The starting design is an antibody Fv, modelled against an HPr family phosphocarrier protein from Thermoprotei. Its heavy chain sits mainly over a short target helix, while its light chain spreads across the neighbouring strands.

Target: MTVEASFKILNRLGLHARPAALFVKTCRKFKSKIVIFKGDRMADAKNILQVLALDVNQGDEIKVVIEGEDEKEAYMEIENLIKKVLPEVDRG

Starting design: VH: QVQLVQSGAEVKKPGASVKVSCKASGYTSTNLILGWFRQAPGQGLEWIGDIAPSFGLTNYNEIFKGKATMTADTSTNTAYMELSSLRSEDTAVYYCSRMNSRYYPDYWGQGTLVTVSS VL: DIQMTQRPDSLSASVGDRVTMSCKSSQSLSLKRYGINLLTWYQQKPGQPPKLLIYWASKLESGVPDRFSGSGSGTDFTFTISSLQPEDIATYYCQNDYDSPYTFGQGTKVEIK

Predicted starting complex, target first:
Amino acid sequence: MTVEASFKILNRLGLHARPAALFVKTCRKFKSKIVIFKGDRMADAKNILQVLALDVNQGDEIKVVIEGEDEKEAYMEIENLIKKVLPEVDRG
Amino acid sequence: QVQLVQSGAEVKKPGASVKVSCKASGYTSTNLILGWFRQAPGQGLEWIGDIAPSFGLTNYNEIFKGKATMTADTSTNTAYMELSSLRSEDTAVYYCSRMNSRYYPDYWGQGTLVTVSS
Amino acid sequence: DIQMTQRPDSLSASVGDRVTMSCKSSQSLSLKRYGINLLTWYQQKPGQPPKLLIYWASKLESGVPDRFSGSGSGTDFTFTISSLQPEDIATYYCQNDYDSPYTFGQGTKVEIK
């Protein structure tokens, strides 16, 4: 079973600095394998160096792919993080 | 084109430390990520860790935490890896590499032989 | 940790031969929905650093000759040289890119008869 969804990044710093750290920390809570795509580039969402190298900026679209036993729980928390938490804590 | 030039071979006694350097040139990205690997004589490769110098961030293989310390000097575009409390099984060629945008090592330094012997 | 096992440890073949070697992982390296397997193949010639050949188990890195190929999924992977050339004498390594630590197989050494 696999969950995938696309998100437009709304917060000012995208997935850099503290937003990136919070995103990675959130993903590390789950046992599922979590990867993100920006176009044809991919990052393991639990690896901060890979996430930073993906160079995700405000306004970019990413695809999040989640595979594992807790994939639904991971999706719900990642969706909340991207759509609500990051825009609130990292306002542009 | 990216070039990675490593420091020269070292001979050390057990218990000593060594610091290997890796100077990067010929790149235009501020998001440089360098990987460190080692290869014992006649053996396979081991991933030690990665460093993003511009951010001061590192990611270590757990078995190398406490053994290896990765640092960087962005003003000279030079990364360093220090190995502490050397033992004979730390004898290896140590490589740095550039991690590309897919996070794969596509350019490698020439390697640095570290020999630990009595 | 994910264990990577390569077979055979070494092989000898003639120029022009088809050469095949295997890599097995102790856990699946697959992103099943995407058909992506997070496994990388490297070539290492004597006295040289490794060279990246194949990523995602089957994707050829830019500039790598198309006589090199990779296949397989899940835990079972194969690397093939369709027509062995003298310059292909090397040790070939697979690497797990699925989870840290990013472990390598022990290598398969290819020699010319």

Numbering runs sequentially along each chain, with no antibody convention applied. Heavy Ile33, Phe55, Asn59 and Tyr103 gather around target Leu49, Gln50, Leu52 and Ala53. Light Leu31, Tyr34 and Ile36 cover target Val35, Phe37 and Val65, and light Leu38 and Trp56 meet target Met42. Salt bridges join heavy Arg102 to target Asp40, light Arg33 to target Glu4, and light Asp99 to target Lys33.

Every structure and binding effect described here is a computational prediction, with nothing measured. Each mutant is built from and compared with the working design, meaning the best one so far.

## Mutant 1: light D99S

The predicted effect of light D99S is reduced engagement of the target. Light Asp99 forms a salt bridge with target Lys33, although it also lies near the like charge of target Asp44. Serine removes both the attraction and the repulsion. The mutant cannot be placed reliably on the target, so blaming the lost bridge is only a guess. Aspartate stays.

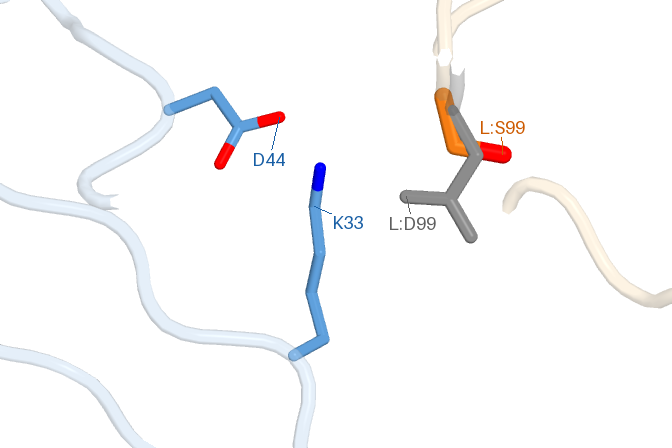
Light D99S beside target Lys33 and Asp44, with the old side chain gray, the new one orange and target residues blue. Dashes in these pictures mark polar contacts in a single prediction; a bond that most other predictions lack is treated as absent in the text.

## Mutant 2: heavy Y103K

If we introduce heavy Y103K, predicted binding holds steady. The tyrosine rests against target Leu49 and Gln50; the lysine keeps Gln50 and reaches Met42, but brings its positive charge near target Lys33. Elsewhere, heavy Asn31, Leu57 and Ser101 pick up target Ala53, Leu49 and Arg41, respectively. Those gains may offset the repulsion, and the replacement is not kept.

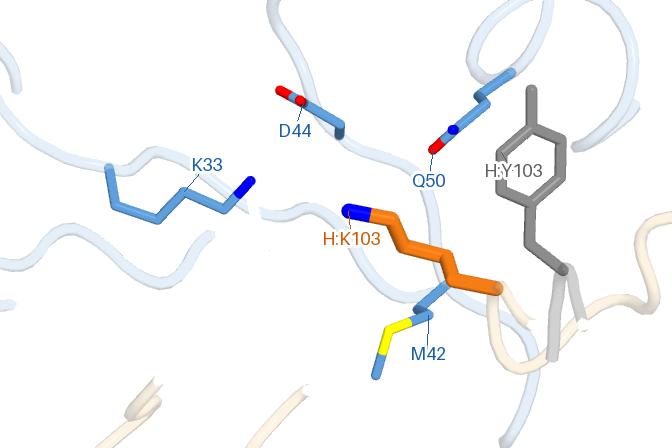
Heavy Y103K with target Lys33, Met42, Asp44 and Gln50, the old binder laid onto the new pose.

## Mutant 3: light W56V

For light W56V, the computed verdict is detrimental. Light Trp56 lies against target Met42, and a broad aromatic ring is a good partner for methionine's flexible, polarizable side chain. Valine is probably too short to supply that surface, though the mutant has no trustworthy pose in which to check. The tryptophan remains.

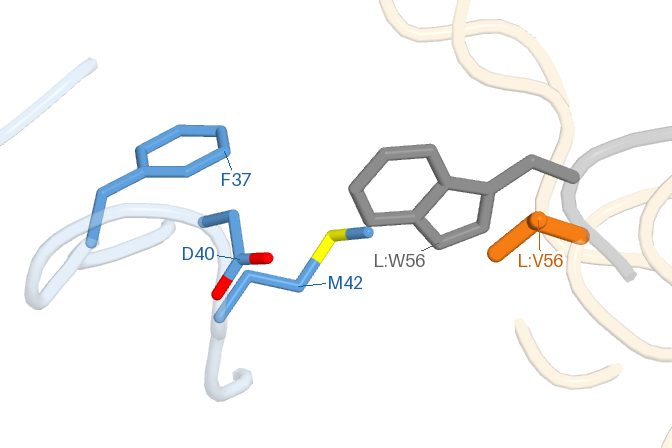
Light W56V near target Phe37, Asp40 and Met42.

## Mutant 4: light Y98F

In silico, the affinity of light Y98F is on par with the working design. Either ring leans on target Lys33, and the hydrogen bond to that residue survives because it uses the backbone. The tyrosine hydroxyl therefore seems to contribute little. The working design is unchanged.

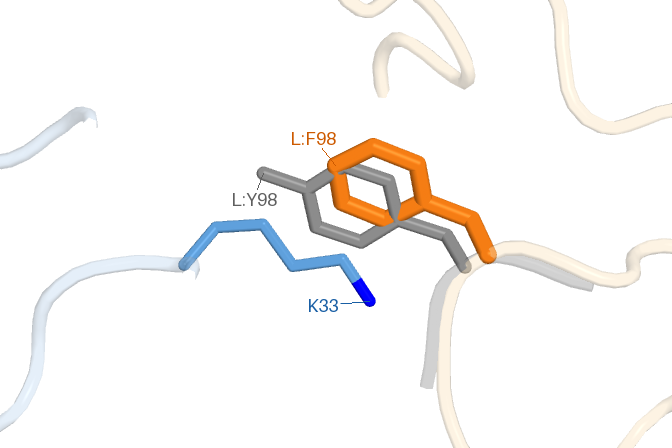
Light Y98F next to target Lys33.

## Mutant 5: light Y98W

Light Y98W is predicted to be strongly favorable against this target. Tryptophan keeps the same backbone hydrogen bond and the same partner, target Lys33, while heavy Ile33 loses touch with target Ala53. The larger indole may cover the lysine's aliphatic stem better or interact more strongly with its charge, but the contacts alone do not explain so large a gain. This becomes the working design.

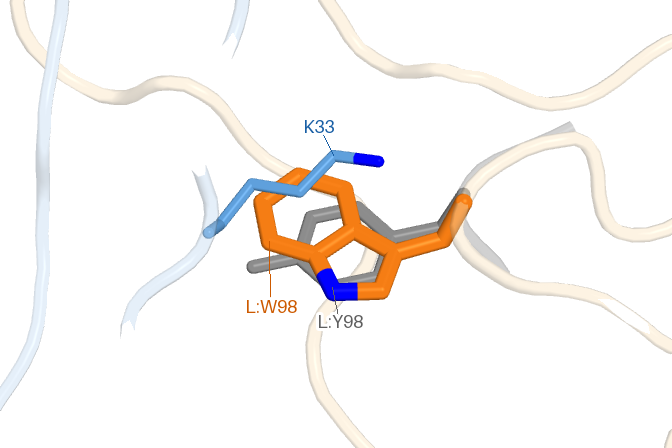
Light Y98W next to target Lys33.

## Mutant 6: heavy A52M, light R33F and light W98Y

After heavy A52M, light R33F and light W98Y, the modelled affinity is lower. Heavy Met52 reaches target Leu49 and Leu52, where alanine only grazes Leu49. Light Phe33 touches target Thr2 and Glu4 but cannot make arginine's salt bridge, and light Tyr98 retains the contacts with target Lys33. Heavy Tyr103 also leaves target Leu49, and light Tyr34 loses a hydrogen bond to target Glu4.

Undoing the tryptophan is a likely contributor, given the previous mutant, but the three effects are not separated here. None of the replacements is kept.

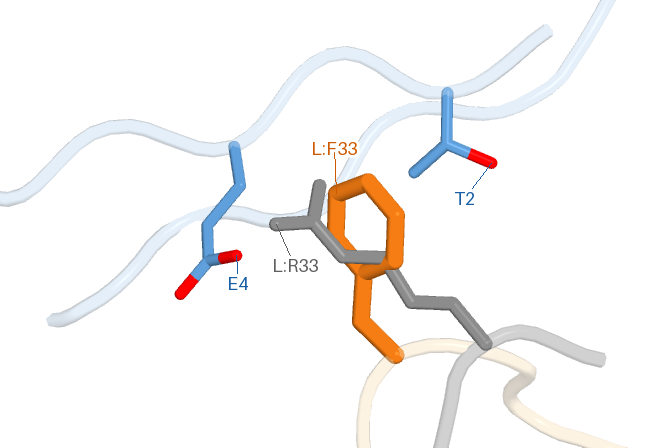
Light R33F beside target Thr2 and Glu4.

## Mutant 7: heavy I33T

Heavy I33T reduces predicted engagement relative to the working design. Both side chains contact target Leu49, so there is no change of partner to blame. Threonine is smaller and puts a hydroxyl beside a leucine, which plausibly makes a poorer hydrophobic match. Isoleucine stays.

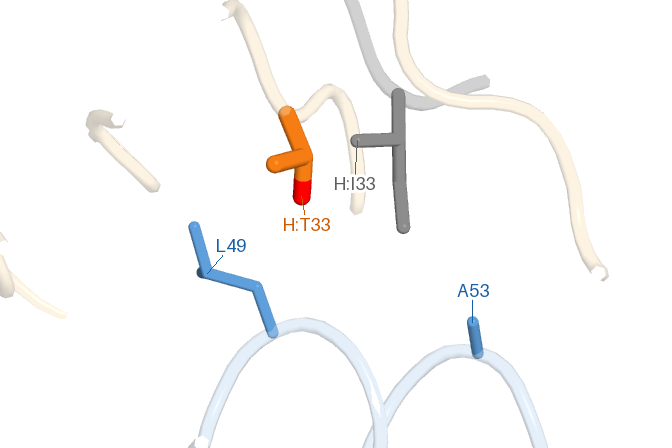
Heavy I33T with target Leu49 and Ala53.

## Mutant 8: light Y102D

If we make light Y102D, we see about the same computed binding. The tyrosine's hydrogen bond to target Asn47 goes, and aspartate finds no lasting partner. Light Arg33 and Tyr34 lose their polar links to target Glu4, and light Asp99 loses its bridge to target Lys33.

In exchange, heavy Leu57 meets target Leu49, and backbone hydrogen bonds form from heavy Ser101 to target Met42 and from light Lys32 to target Glu67. This looks like an even trade across the interface, and it is not carried forward.

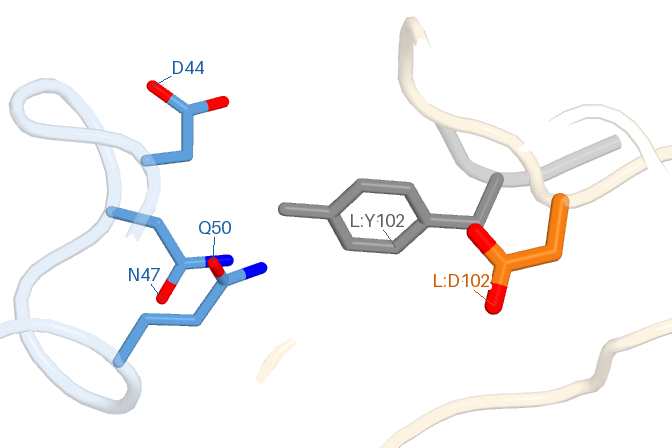
Light Y102D near target Asp44, Asn47 and Gln50.

## Mutant 9: light D99H

The prediction for light D99H comes out detrimental. Histidine only brushes target Lys33 and Asp44, and the salt bridge to the lysine is gone. Relief from the nearby negative charge apparently does not repay that loss in this setting, so the replacement is dropped.

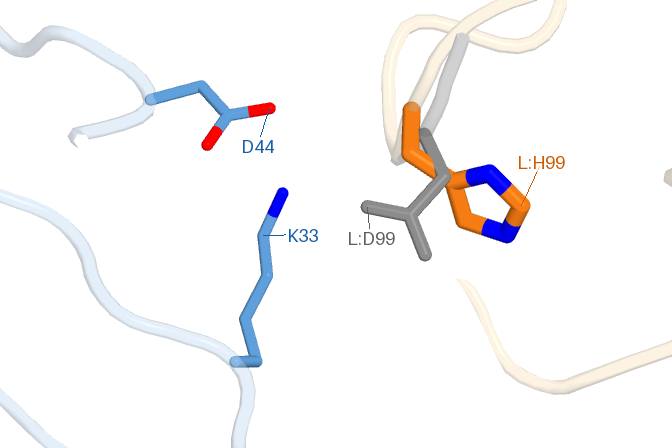
Light D99H beside target Lys33 and Asp44.

## Mutant 10: light D99V

The modelled affinity of light D99V declines relative to the working design. Valine gives up the bridge to target Lys33 and makes no persistent contact of its own. Small polar, aromatic and hydrophobic replacements have now each fared worse alone, suggesting that the negative charge is useful in these backgrounds. Aspartate is retained.

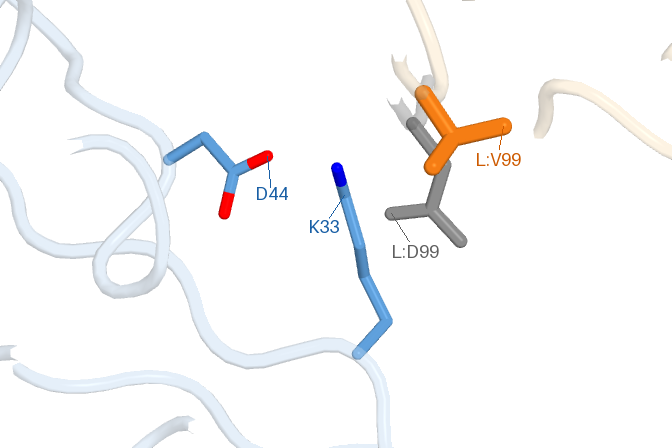
Light D99V beside target Lys33 and Asp44.

## Mutant 11: light Y34R

Light Y34R is computed to be favorable. Tyrosine's hydrogen bond to target Glu4 becomes a salt bridge, while arginine's long stem still lies along target Phe37 and Val65. Light Arg33 gives up its own bridge to that glutamate, heavy Leu57 gains target Leu49, and light Lys32 gains a backbone hydrogen bond to target Glu67.

Arginine seems to suit a hydrophobic patch with an acid at its edge, even with the like charge of target Lys63 close by. It joins the working design.

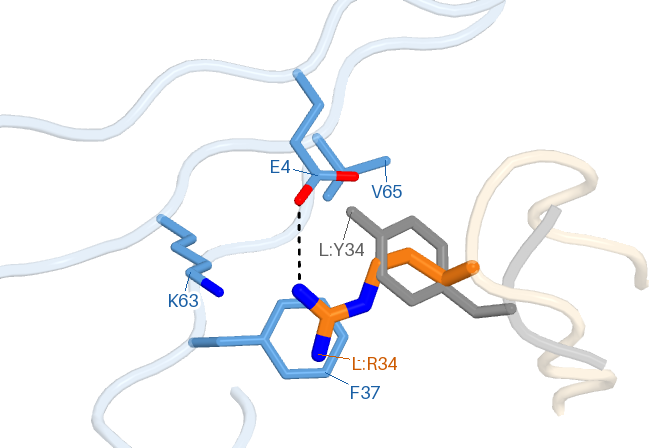
Light Y34R among target Glu4, Phe37, Lys63 and Val65.

## Mutant 12: light R33A

After light R33A, the expected affinity is higher. By now light Arg33 merely rests against target Thr2 and Glu4, with its neighbour supplying the salt bridge. Alanine keeps the threonine contact and adds a backbone hydrogen bond to target Glu67.

Light Leu31 gains target Phe37 and Val65 as light Ile36 leaves Phe37, and heavy Ser101 pairs backbone to backbone with target Met42. Trimming a long side chain may let the loop settle better against the strands. The alanine is carried forward.

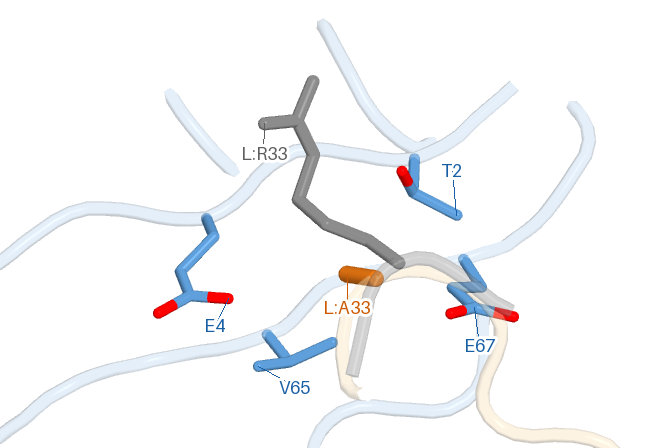
Light R33A with target Thr2, Glu4, Val65 and Glu67.

## Mutant 13: light K32S

With light K32S, predicted engagement is comparable to the working design. Serine preserves the backbone hydrogen bond to target Glu67 and adds one through its side chain, but light Ala33 loses its bond to the same glutamate. One interaction appears to substitute for another, and lysine stays.

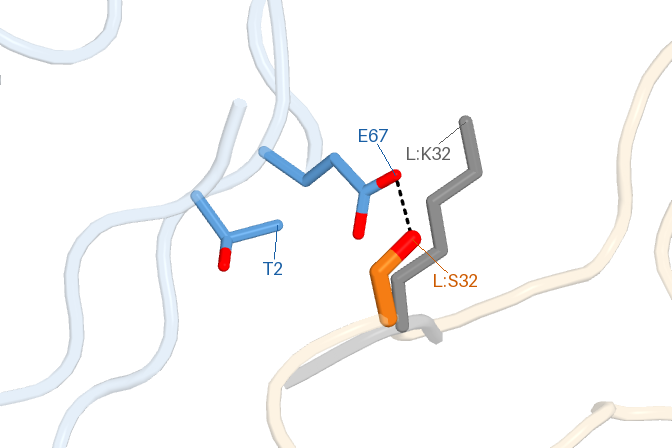
Light K32S near target Thr2 and Glu67.

## Mutant 14: heavy Y103G

If we introduce heavy Y103G, modelled binding stays about level. Removing the ring gives up its contact with target Gln50, which heavy Ile33 then picks up. Either the tyrosine contributes little or the isoleucine compensates for it. Glycine is not adopted.

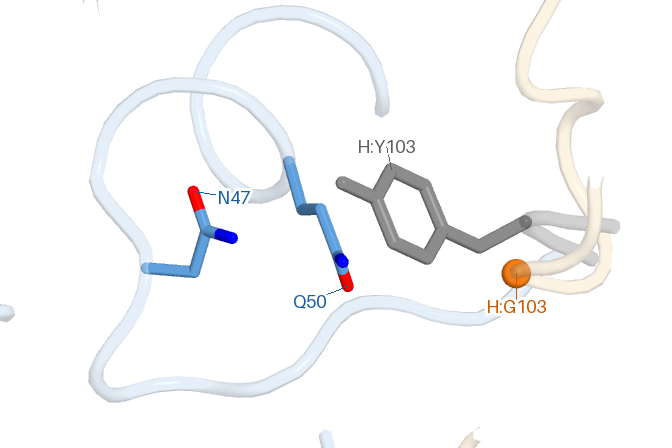
Heavy Y103G near target Asn47 and Gln50.

## Mutant 15: heavy T30K, heavy P105F and light L38F

For heavy T30K, heavy P105F and light L38F together, the computed verdict is beneficial. Neither heavy position holds a stable target contact before or after. Light Phe38 takes over leucine's place against target Met42, offering the methionine an aromatic face.

Heavy Asn31 also gains a hydrogen bond to the backbone of target Ala53, and heavy Ile33 and Met99 close against target Gln50. The benefit could come from the ring, from reshaped heavy loops or from both. All three replacements enter the working design.

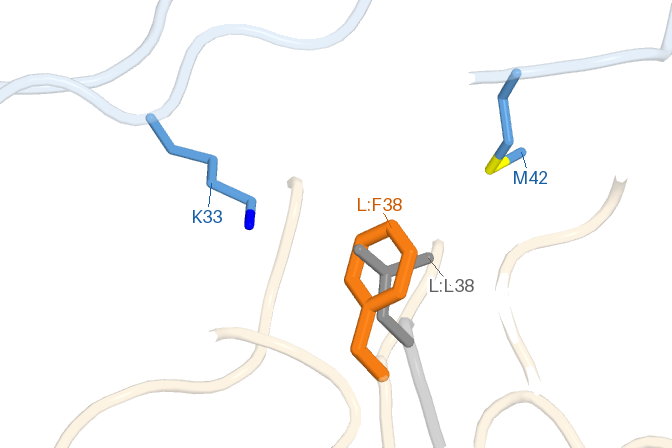
Light L38F with target Lys33 and Met42.

## Mutant 16: light S30L, D99T and Y102T

In silico, combining light S30L, D99T and Y102T leaves affinity on par with the working design. Light position 30 only skims target Glu67 either way. The threonines give up the salt bridge to target Lys33 and the hydrogen bond to target Gln50, while light Ala33 gains target Val65.

The contacts do not readily explain why those losses are tolerated, but they show that light Asp99 can be spared in some combinations. The set is not kept.

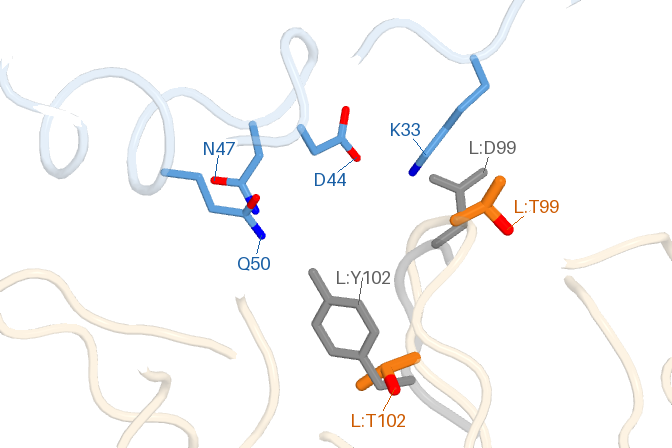
Light Y102T and D99T with target Lys33, Asp44, Asn47 and Gln50.

## Mutant 17: heavy T28I and Y103L

Heavy T28I with heavy Y103L is predicted to be favorable. Heavy position 28 has no lasting target contact with either residue. Heavy Tyr103 at this stage touches target Met42, Asp44 and Gln50, and leucine exchanges the aspartate for target Ala43.

A compact hydrophobic side chain may fit this spot better, which would be consistent with lysine and glycine bringing no gain. Leucine is not tested alone, however, so the credit belongs to the pair. Both are carried forward.

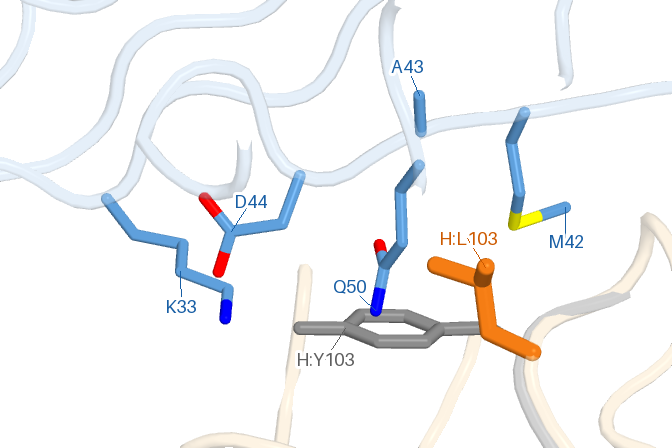
Heavy Y103L among target Lys33, Met42, Ala43, Asp44 and Gln50.

## Mutant 18: heavy N31V and light S30R

After heavy N31V and light S30R, predicted affinity is essentially the same. Valine still touches target Ala53 but cannot hydrogen-bond to its backbone as asparagine does. The arginine, despite its complementary charge, hardly engages target Glu67.

Light Lys32 and Ala33 gain contact with target Glu67 and Val65, respectively, while light Arg34 leaves target Val65 and light Ile36 leaves target Phe37. The shifts seem to cancel, and neither replacement is kept.

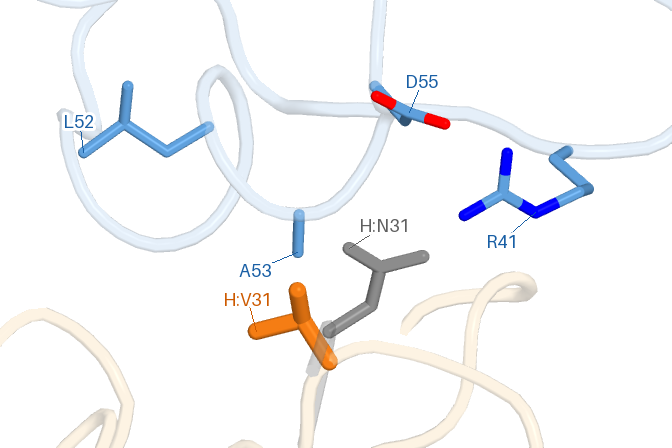
Heavy N31V near target Arg41, Leu52, Ala53 and Asp55.

## The final design and what the target wants

The best design overall is mutant 17, which has a confidently modelled interface and is predicted to bind far better than the start. It carries heavy T28I, T30K, Y103L and P105F, plus light R33A, Y34R, L38F and Y98W.

Final design: VH: QVQLVQSGAEVKKPGASVKVSCKASGYISKNLILGWFRQAPGQGLEWIGDIAPSFGLTNYNEIFKGKATMTADTSTNTAYMELSSLRSEDTAVYYCSRMNSRLYFDYWGQGTLVTVSS VL: DIQMTQRPDSLSASVGDRVTMSCKSSQSLSLKARGINFLTWYQQKPGQPPKLLIYWASKLESGVPDRFSGSGSGTDFTFTISSLQPEDIATYYCQNDWDSPYTFGQGTKVEIK

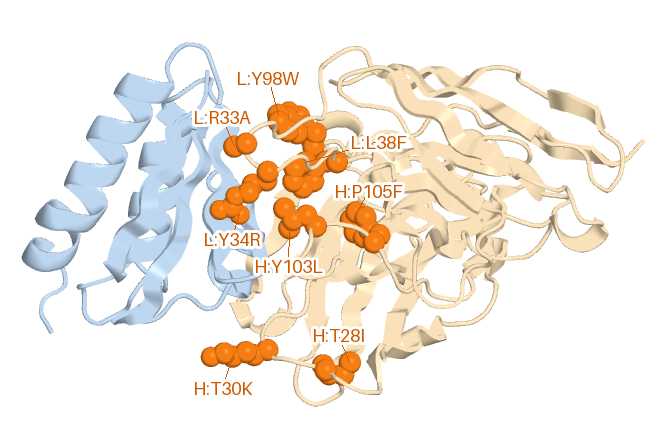
The whole final complex, with the target pale blue, the binder pale orange and side chains that differ from the start as orange spheres.

On the target helix, the predictions favor hydrophobic cover. Heavy Ile33, Ala52, Phe55 and Leu57 surround target Ile48, Leu49, Leu52 and Ala53, while heavy Leu103 spans target Gln50, Met42 and Ala43. Polar contacts finish the edge, including a salt bridge from heavy Lys30 to target Asp55 in the final model, though its separate value is untested.

On the strands, they favor broad rings against long target side chains: above all light Trp98 on target Lys33, and also light Trp56 and Phe38 on target Met42, the phenylalanine having been tried only in combination. They also favor arginine at light 34 to pair with target Glu4, and a small neighbour at light 33 whose backbone can reach target Glu67.

The replacements to avoid are a polar threonine at heavy 33, a small valine at light 56 and a smaller ring at light 98. Aspartate is the safest choice at light 99, since every lone replacement is predicted to weaken binding, although its salt bridge is absent from the final model and may not be the whole explanation. Light 30, 32 and 102 look more forgiving, but the replacements tried there bring no predicted gain.